Q: An aromatic ring stands out at this site, a phenylalanine on a strand of the target, a fibronectin type-III domain-containing protein from Streptomyces.

The target sequence is MGSGVRTLRIAAVSAGLALTLGATAAPATAHTQRSTATTPARTAAAPAPTGLAYTYDAAGQTVTVTWNPQDPADTLTRNYRPGLCGPTPQDPCFIAPHVILGTSYSFKKAPGTAPAYIKIYAETATHTLTGSQTLTVTV

The starting 64-residue minibinder is MELADPFDPEIIKAVKETLEKGAKEAKFRIENEKGEWKWYLFRLVPHRDFDGNLIVKFELIKEL

In silico complex, binder last:
Amino acid sequence: MGSGVRTLRIAAVSAGLALTLGATAAPATAHTQRSTATTPARTAAAPAPTGLAYTYDAAGQTVTVTWNPQDPADTLTRNYRPGLCGPTPQDPCFIAPHVILGTSYSFKKAPGTAPAYIKIYAETATHTLTGSQTLTVTV
Amino acid sequence: MELADPFDPEIIKAVKETLEKGAKEAKFRIENEKGEWKWYLFRLVPHRDFDGNLIVKFELIKEL
Repeated sequence: MGSGVRTLRIAAVSAGLALTLGATAAPATAHTQRSTATTPARTAAAPAPTGLAYTYDAAGQTVTVTWNPQDPADTLTRNYRPGLCGPTPQDPCFIAPHVILGTSYSFKKAPGTAPAYIKIYAETATHTLTGSQTLTVTV
Repeated sequence: MELADPFDPEIIKAVKETLEKGAKEAKFRIENEKGEWKWYLFRLVPHRDFDGNLIVKFELIKEL
């Protein structure tokens, strides 16, 4: 039986081997009470990243996204993360695990493939994420 | 090494499953900067950004 996908295995298959033991810990009866429904304390938000642009290196098939430097008045942004959205611009983004301390991010994209929809998220020390406008990358 | 291909069908599927069923662990084989393909264990977590949009965070647990 041939498979077209060689590099990815859904961990649910593999995690079943490693995590089946966790199923023996039945949770205590969940109390769904939340009687102190006060307005939650607001988390200060980083400003959204601005000035998104991209370049393309055809020889390396590499897109490089750049954005404006952190405003000196912005005391909240600790790092950035790329949000890779799709297959449509309205679909939820996945947020890559690596943090970006600079103002660029690169990824591979073959020419003629469907557009990529990229956001850059500013992340605070409390892990609040503020996304940029969507950049559409066509190469 | 980053997850650089947002259109990988297995990543898209994992994102949708996480949004439907909640946080899960997943393994992906990713090419590092030396060109070596390595297995990594991630935790995928449904989240909302500040504007309320649904997102899925990939959090690296370890190289396998």

How do they meet?

A: That ring, target Phe94, touches binder Leu3, Ile11, Val15 and Phe58, while the binder's third strand pairs with the backbone of target Cys93 and Ile95. All structures and binding effects here are computed, not measured. Each trial is compared with the incumbent, the best design so far.

Q: Are the binder swaps D49E and E59V expected to increase affinity?

A: No; a decrease is expected. Binder Asp49, on the second strand, hydrogen-bonds to target Tyr121, while Glu59 has no steady partner. The variant cannot be placed reliably, so its contacts offer no explanation.

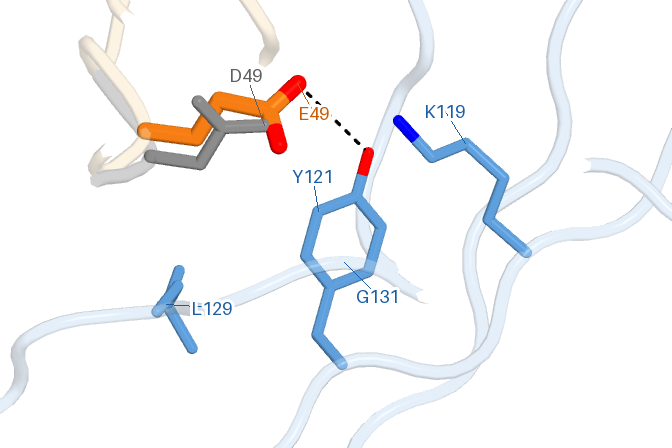
D49E near target Tyr121 and Leu129, with the old side chain gray, the new one orange and target residues blue. Each close-up shows one of several predicted models, with close polar atoms joined by dashes; the text follows the consensus of the predictions, so the two can differ.

Q: True or false: with A4F and K57I, the binder no longer binds as well as the incumbent.

A: False; predicted binding is far better, and both swaps carry forward. In the opening loop, Ala4 touches target Phe107; in a shifted pose, Phe4 reaches Leu84, Phe94, Ala96 and Pro97. On the third strand, Ile57 keeps lysine's contacts with target Ile95 and Leu129 while removing a positive charge near Arg81. Better burial, less repulsion or both may be responsible.

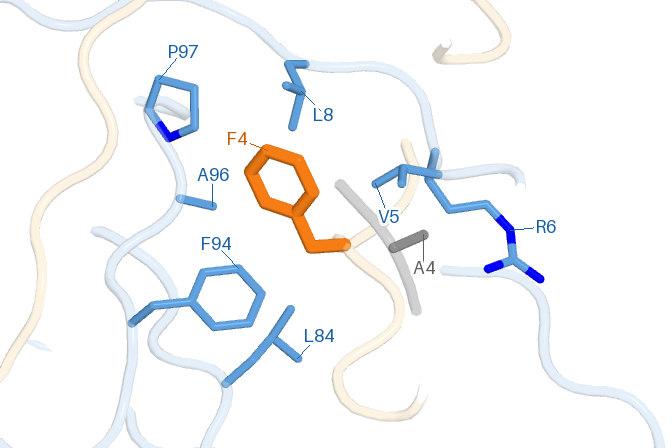
A4F near target Leu84, Phe94, Ala96 and Pro97, with the old binder laid onto the new pose.

Q: Is this binder improved by L3W and R29T?

A: It appears not; predicted binding hardly changes. Loop residue 3 rests against target Phe107 as either leucine or tryptophan, and first-strand residue 29 has no lasting target contact in either form.

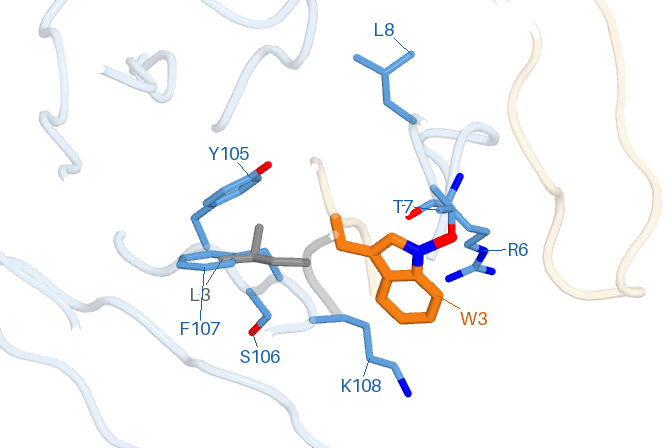
L3W beside target Ser106, Phe107 and Lys108.

Q: Are F7L and W37Y expected to increase affinity?

A: Yes, a large increase is expected, making this the incumbent. Loop residue Phe7 touches target Pro87, Ala114 and Pro115, whereas Leu7 keeps only Ala114. As the pose shifts, however, binder Phe4 gains target His98 and a backbone hydrogen bond with Lys108, and binder Pro6 meets Phe107. Leucine may let the loop settle, though residue 37 could contribute despite having no steady contact.

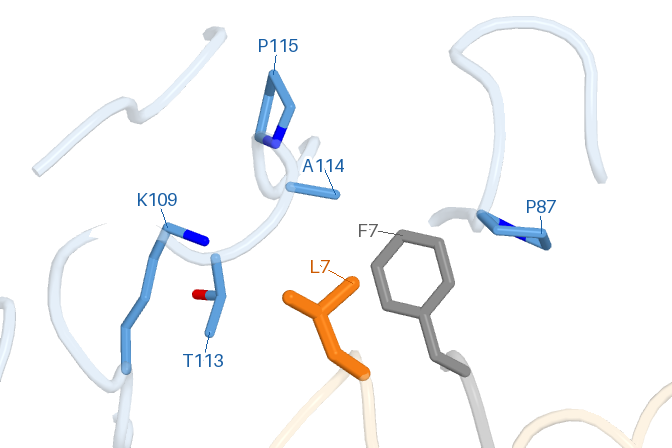
F7L near target Pro87, Ala114 and Pro115.

Q: True or false: with M1S and F4M, binding falls below the incumbent's.

A: True, it is predicted to bind less well. Ser1 loses methionine's contacts with target His98 and Tyr105. Met4 retains only target Phe94 and Ala96, and the backbone bond to Lys108 goes. Either swap could be responsible.

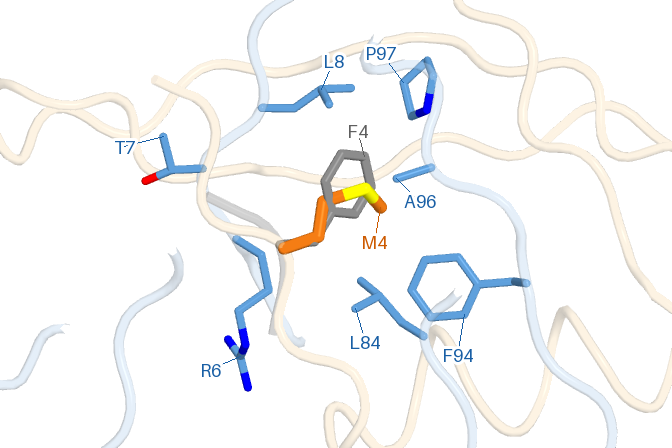
F4M near target Leu84, Phe94 and Ala96, with the old binder laid onto the new pose.

Q: Is the binder improved by F50E and N53K?

A: It appears not; modelled binding worsens greatly. Glu50 keeps the loop's contacts with target Ala45, Thr128 and Leu129 and adds Thr130. On the third strand, Asn53 only grazes target Lys119, while Lys53 lies against it and Cys93 and hydrogen-bonds to the backbone of Pro89, Gln90 and Asp91. The shifted pose breaks the bonds from binder Phe4 and Glu31 to target Lys108, which may outweigh those gains.

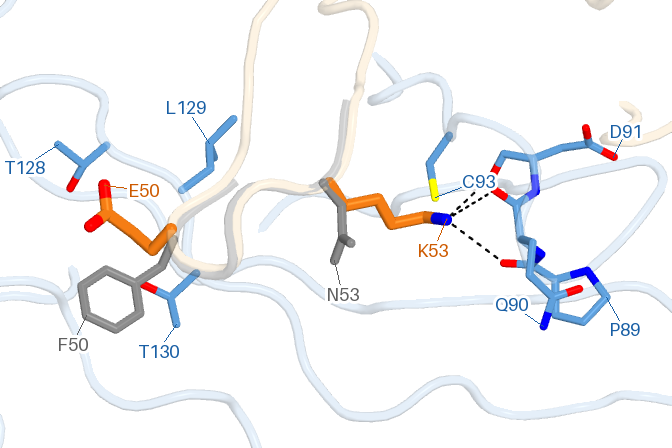
F50E and N53K near target Gln90, Asp91 and Leu129, with the old binder laid onto the new pose.

Q: Are I12V and F58V expected to raise affinity?

A: No; a large decrease is expected. Helix residue 12 still touches target Pro87. Val58 keeps target Phe94 and the backbone pairing with Ile95, even adding Pro97 and Arg81. These contacts do not explain the drop, although the opening loop loses some of its own.

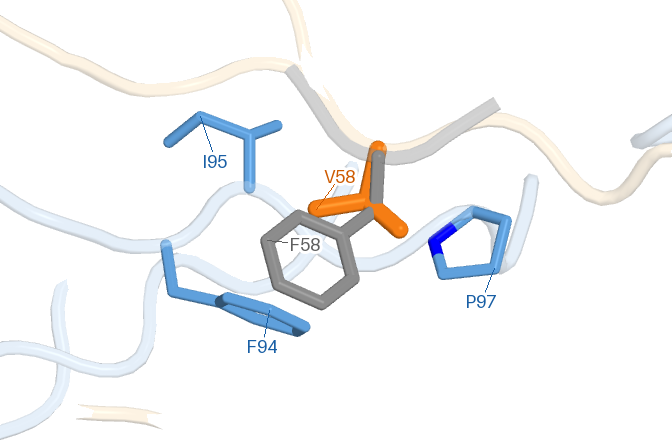
F58V near target Phe94, Ile95 and Pro97, with the old binder laid onto the new pose.

Q: True or false: I30M and F50P leave the binder weaker than the incumbent.

A: True, it is predicted to be far weaker. Residue 30 has no steady target contact either way. Pro50 still touches target Ala45 and Thr128 but loses the backbone bond with Leu129, plausibly because proline lacks an amide hydrogen and constrains the loop.

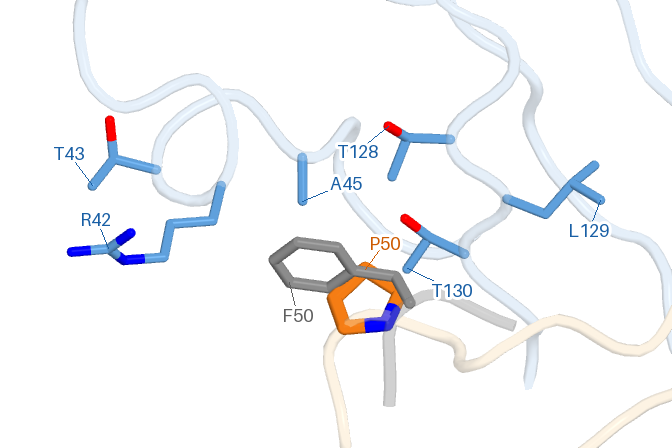
F50P beside target Ala45, Thr128 and Leu129.

Q: Do L7H and E31Y improve the binder?

A: It appears not; computed binding is much worse. His7 keeps target Ala114 and adds a hydrogen bond to the Pro87 backbone. On the first strand, Tyr31 gives up glutamate's salt bridge with target Lys108. That lost charge pair may matter, as may the rearranged opening loop.

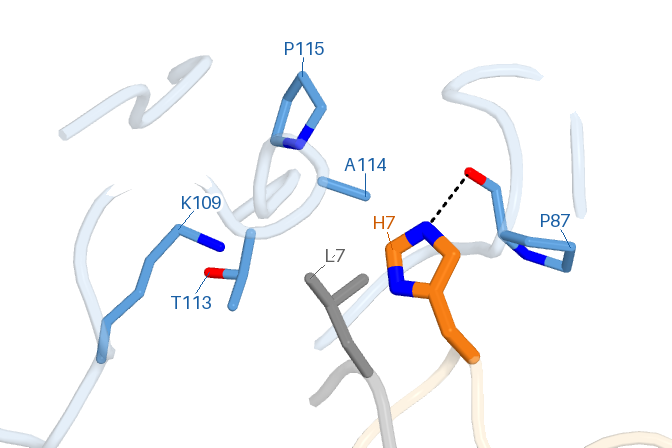
L7H near target Pro87 and Ala114.

Q: Are F4P and T18V expected to increase affinity?

A: No; essentially no change is expected. Pro4 retains only target Phe94, and helix residue 18 remains without a steady partner. New hydrogen bonds from binder Met1 to target His98 and binder Glu2 to target Lys108 may compensate, so an aromatic ring at position 4 seems dispensable here.

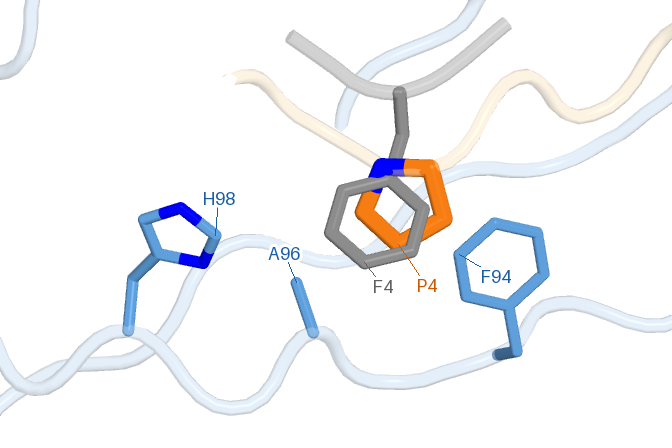
F4P near target Phe94, Ala96 and His98, with the old binder laid onto the new pose.

Q: True or false: with L7V and I11M, the binder no longer matches the incumbent.

A: True, predicted binding is weaker. The shorter Val7 only brushes target Ala114, while Met11 preserves the helix's contact with target Phe94. Binder Phe4 also loses its backbone bond with target Lys108, suggesting a less well seated loop.

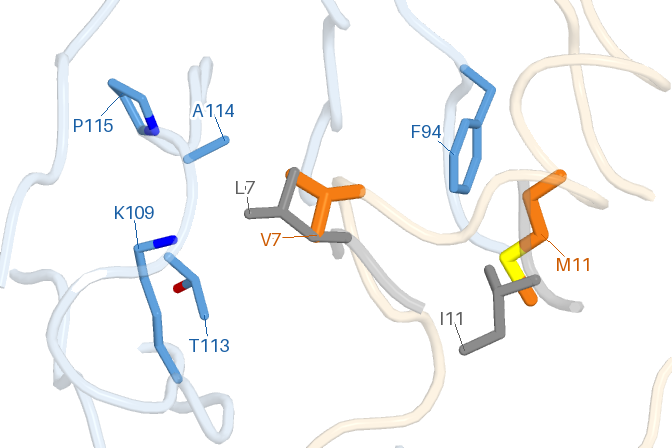
L7V and I11M near target Phe94, Ala114 and Pro115.

Q: Is the binder improved by D49F and L54E?

A: It appears not; predicted binding worsens. Phe49 lies against target Tyr121 and Leu129 but cannot supply aspartate's hydrogen bond. On the third strand, Glu54 loses leucine's contact with target Pro92. Either loss could count.

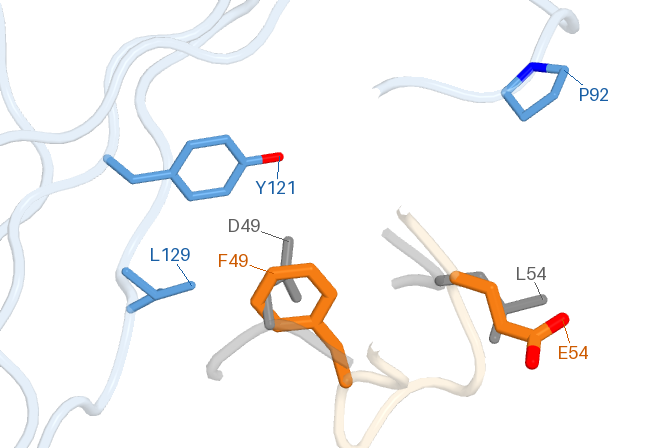
D49F and L54E near target Pro92, Tyr121 and Leu129.

Q: Are D5Y and F58R expected to strengthen binding?

A: No; a large decrease is expected. Loop residue 5 only skims the target in either form. Arg58 keeps target Phe94 and the pairing with Ile95, but brings a charge against nonpolar Phe94 and Pro97, which probably suits them poorly.

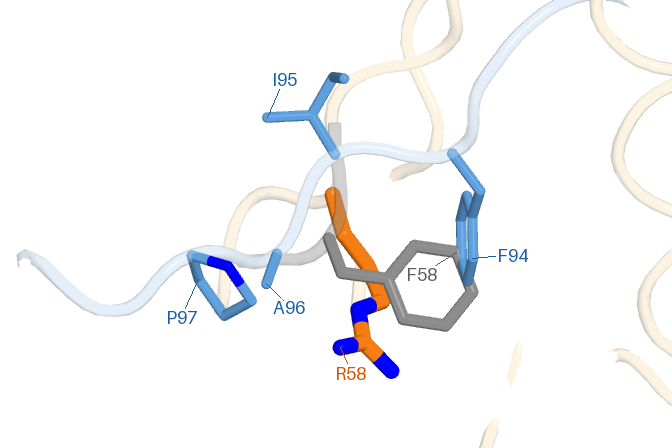
F58R beside target Phe94, Ile95 and Pro97.

Q: True or false: M1Y and L19F put the binder behind the incumbent.

A: True, modelled binding is far weaker. Tyr1 keeps target His98 but loses Tyr105, and helix residue 19 touches target Pro92 as before. So small a change in contacts does not explain the size of the drop.

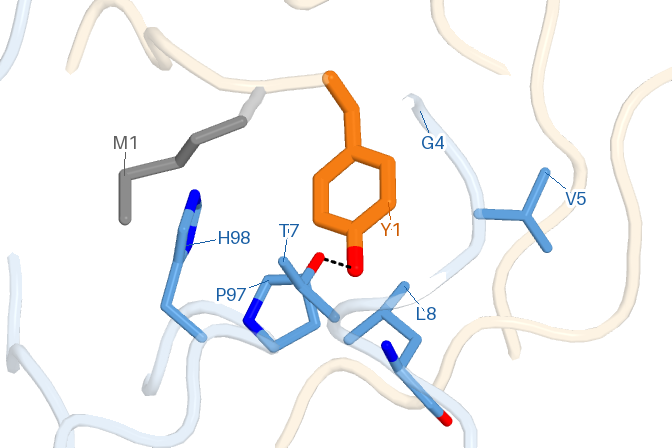
M1Y near target Pro97 and His98, with the old binder laid onto the new pose.

Q: Do L3E and D49R improve it?

A: It appears not; predicted binding worsens sharply. In the incumbent, Leu3 lies against target Ser106 and Lys108, and Asp49 bonds to target Tyr121. Adding one charge and reversing another might disturb both patches, but no dependable pose emerges to show it.

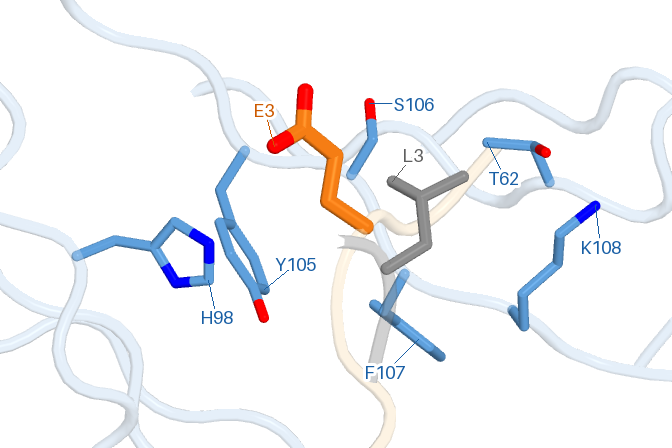
L3E near target Ser106 and Lys108, with the variant laid onto the earlier design's pose.

Q: Are M1Q and E2L expected to increase affinity?

A: Yes, an increase is expected, and this becomes the incumbent. Met1's packing against target His98 and Tyr105 and Glu2's backbone bond to His98 give way to glancing contacts, Gln1 with His98 and Leu2 with Tyr105. The contacts leave the gain unexplained.

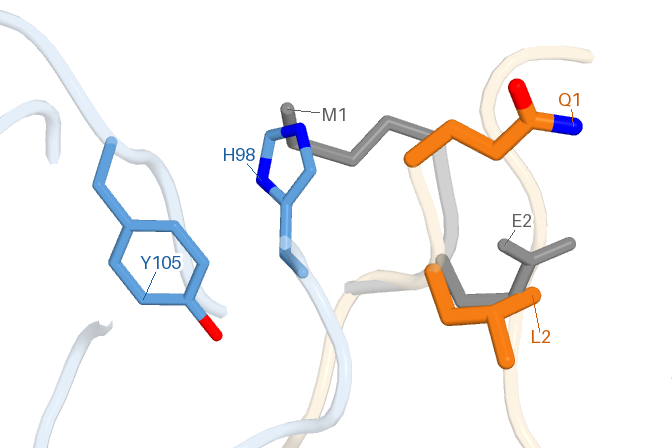
M1Q and E2L beside target His98 and Tyr105.

Q: True or false: with F50E and L54K, the binder binds less well than the incumbent.

A: False; it is predicted to bind about as well, and the incumbent stays. Glu50 preserves the backbone bond with target Leu129, and residue 54 only grazes target Pro92 and Cys93 either way. This points to N53K in the earlier F50E trial, although the backgrounds differ.

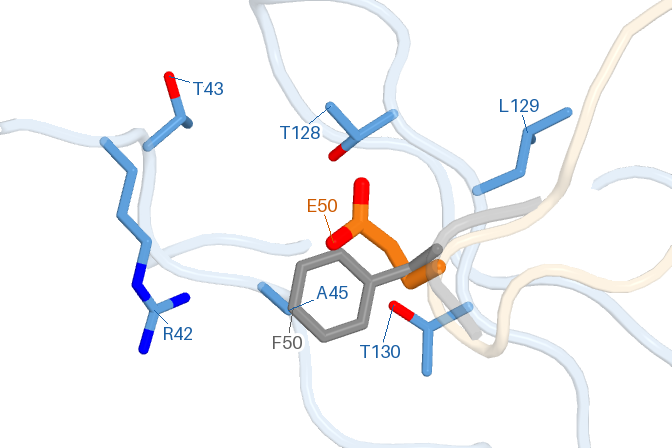
F50E near target Ala45, Thr128, Leu129 and Thr130.

Q: Is the binder improved by Y37F and F50P?

A: It appears not; computed binding worsens. Second-strand residue 37 loses a faint contact with target Lys108. Pro50 touches target Leu129 but again lacks the backbone bond, and neighbouring binder Asp49 lets go of target Tyr121, suggesting that proline distorts this stretch.

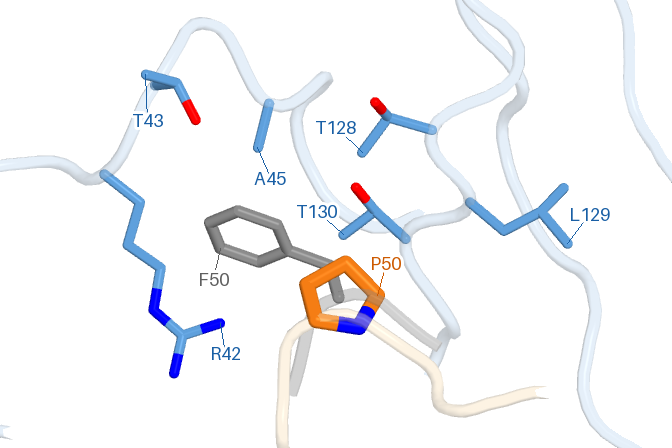
F50P near target Ala45, Thr128 and Leu129.

Q: Which design comes out best overall?

A: The one carrying M1Q, E2L, A4F, F7L, W37Y and K57I. It is predicted to bind far better than the start, with a confidently modelled interface.

Its sequence is QLLFDPLDPEIIKAVKETLEKGAKEAKFRIENEKGEYKWYLFRLVPHRDFDGNLIVIFELIKEL

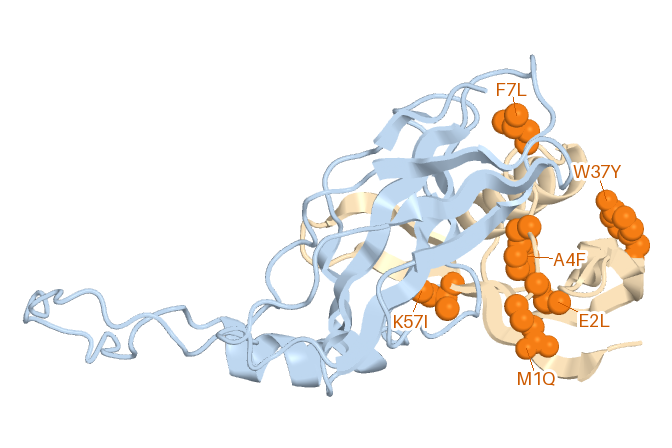
The final complex, with the target pale blue, the binder pale orange and side chains that differ from the start as orange spheres.

Q: What does this target want from a binder?

A: The predictions favor backbone pairing from binder Val56 and Phe58 to the target strand around Ile95, with binder Phe4, Ile11, Val15 and Phe58 giving nonpolar cover to target Phe94. They favor phenylalanine at binder position 58, uncharged isoleucine at 57 and leucine at 7, with phenylalanine or possibly proline at 4. Around this core, the favored polar links join binder Glu31 to target Lys108, binder Asp49 to target Tyr121, and the backbone of binder residue 50, phenylalanine or possibly glutamate, to target Leu129.

Because the swaps come in pairs, each preference is an inference. On the binder, the predictions discourage proline at 50, valine or arginine at 58, lysine at 53, and replacing Asp49 or Glu31. They also disfavor gaining local contacts at the cost of the links to target Lys108.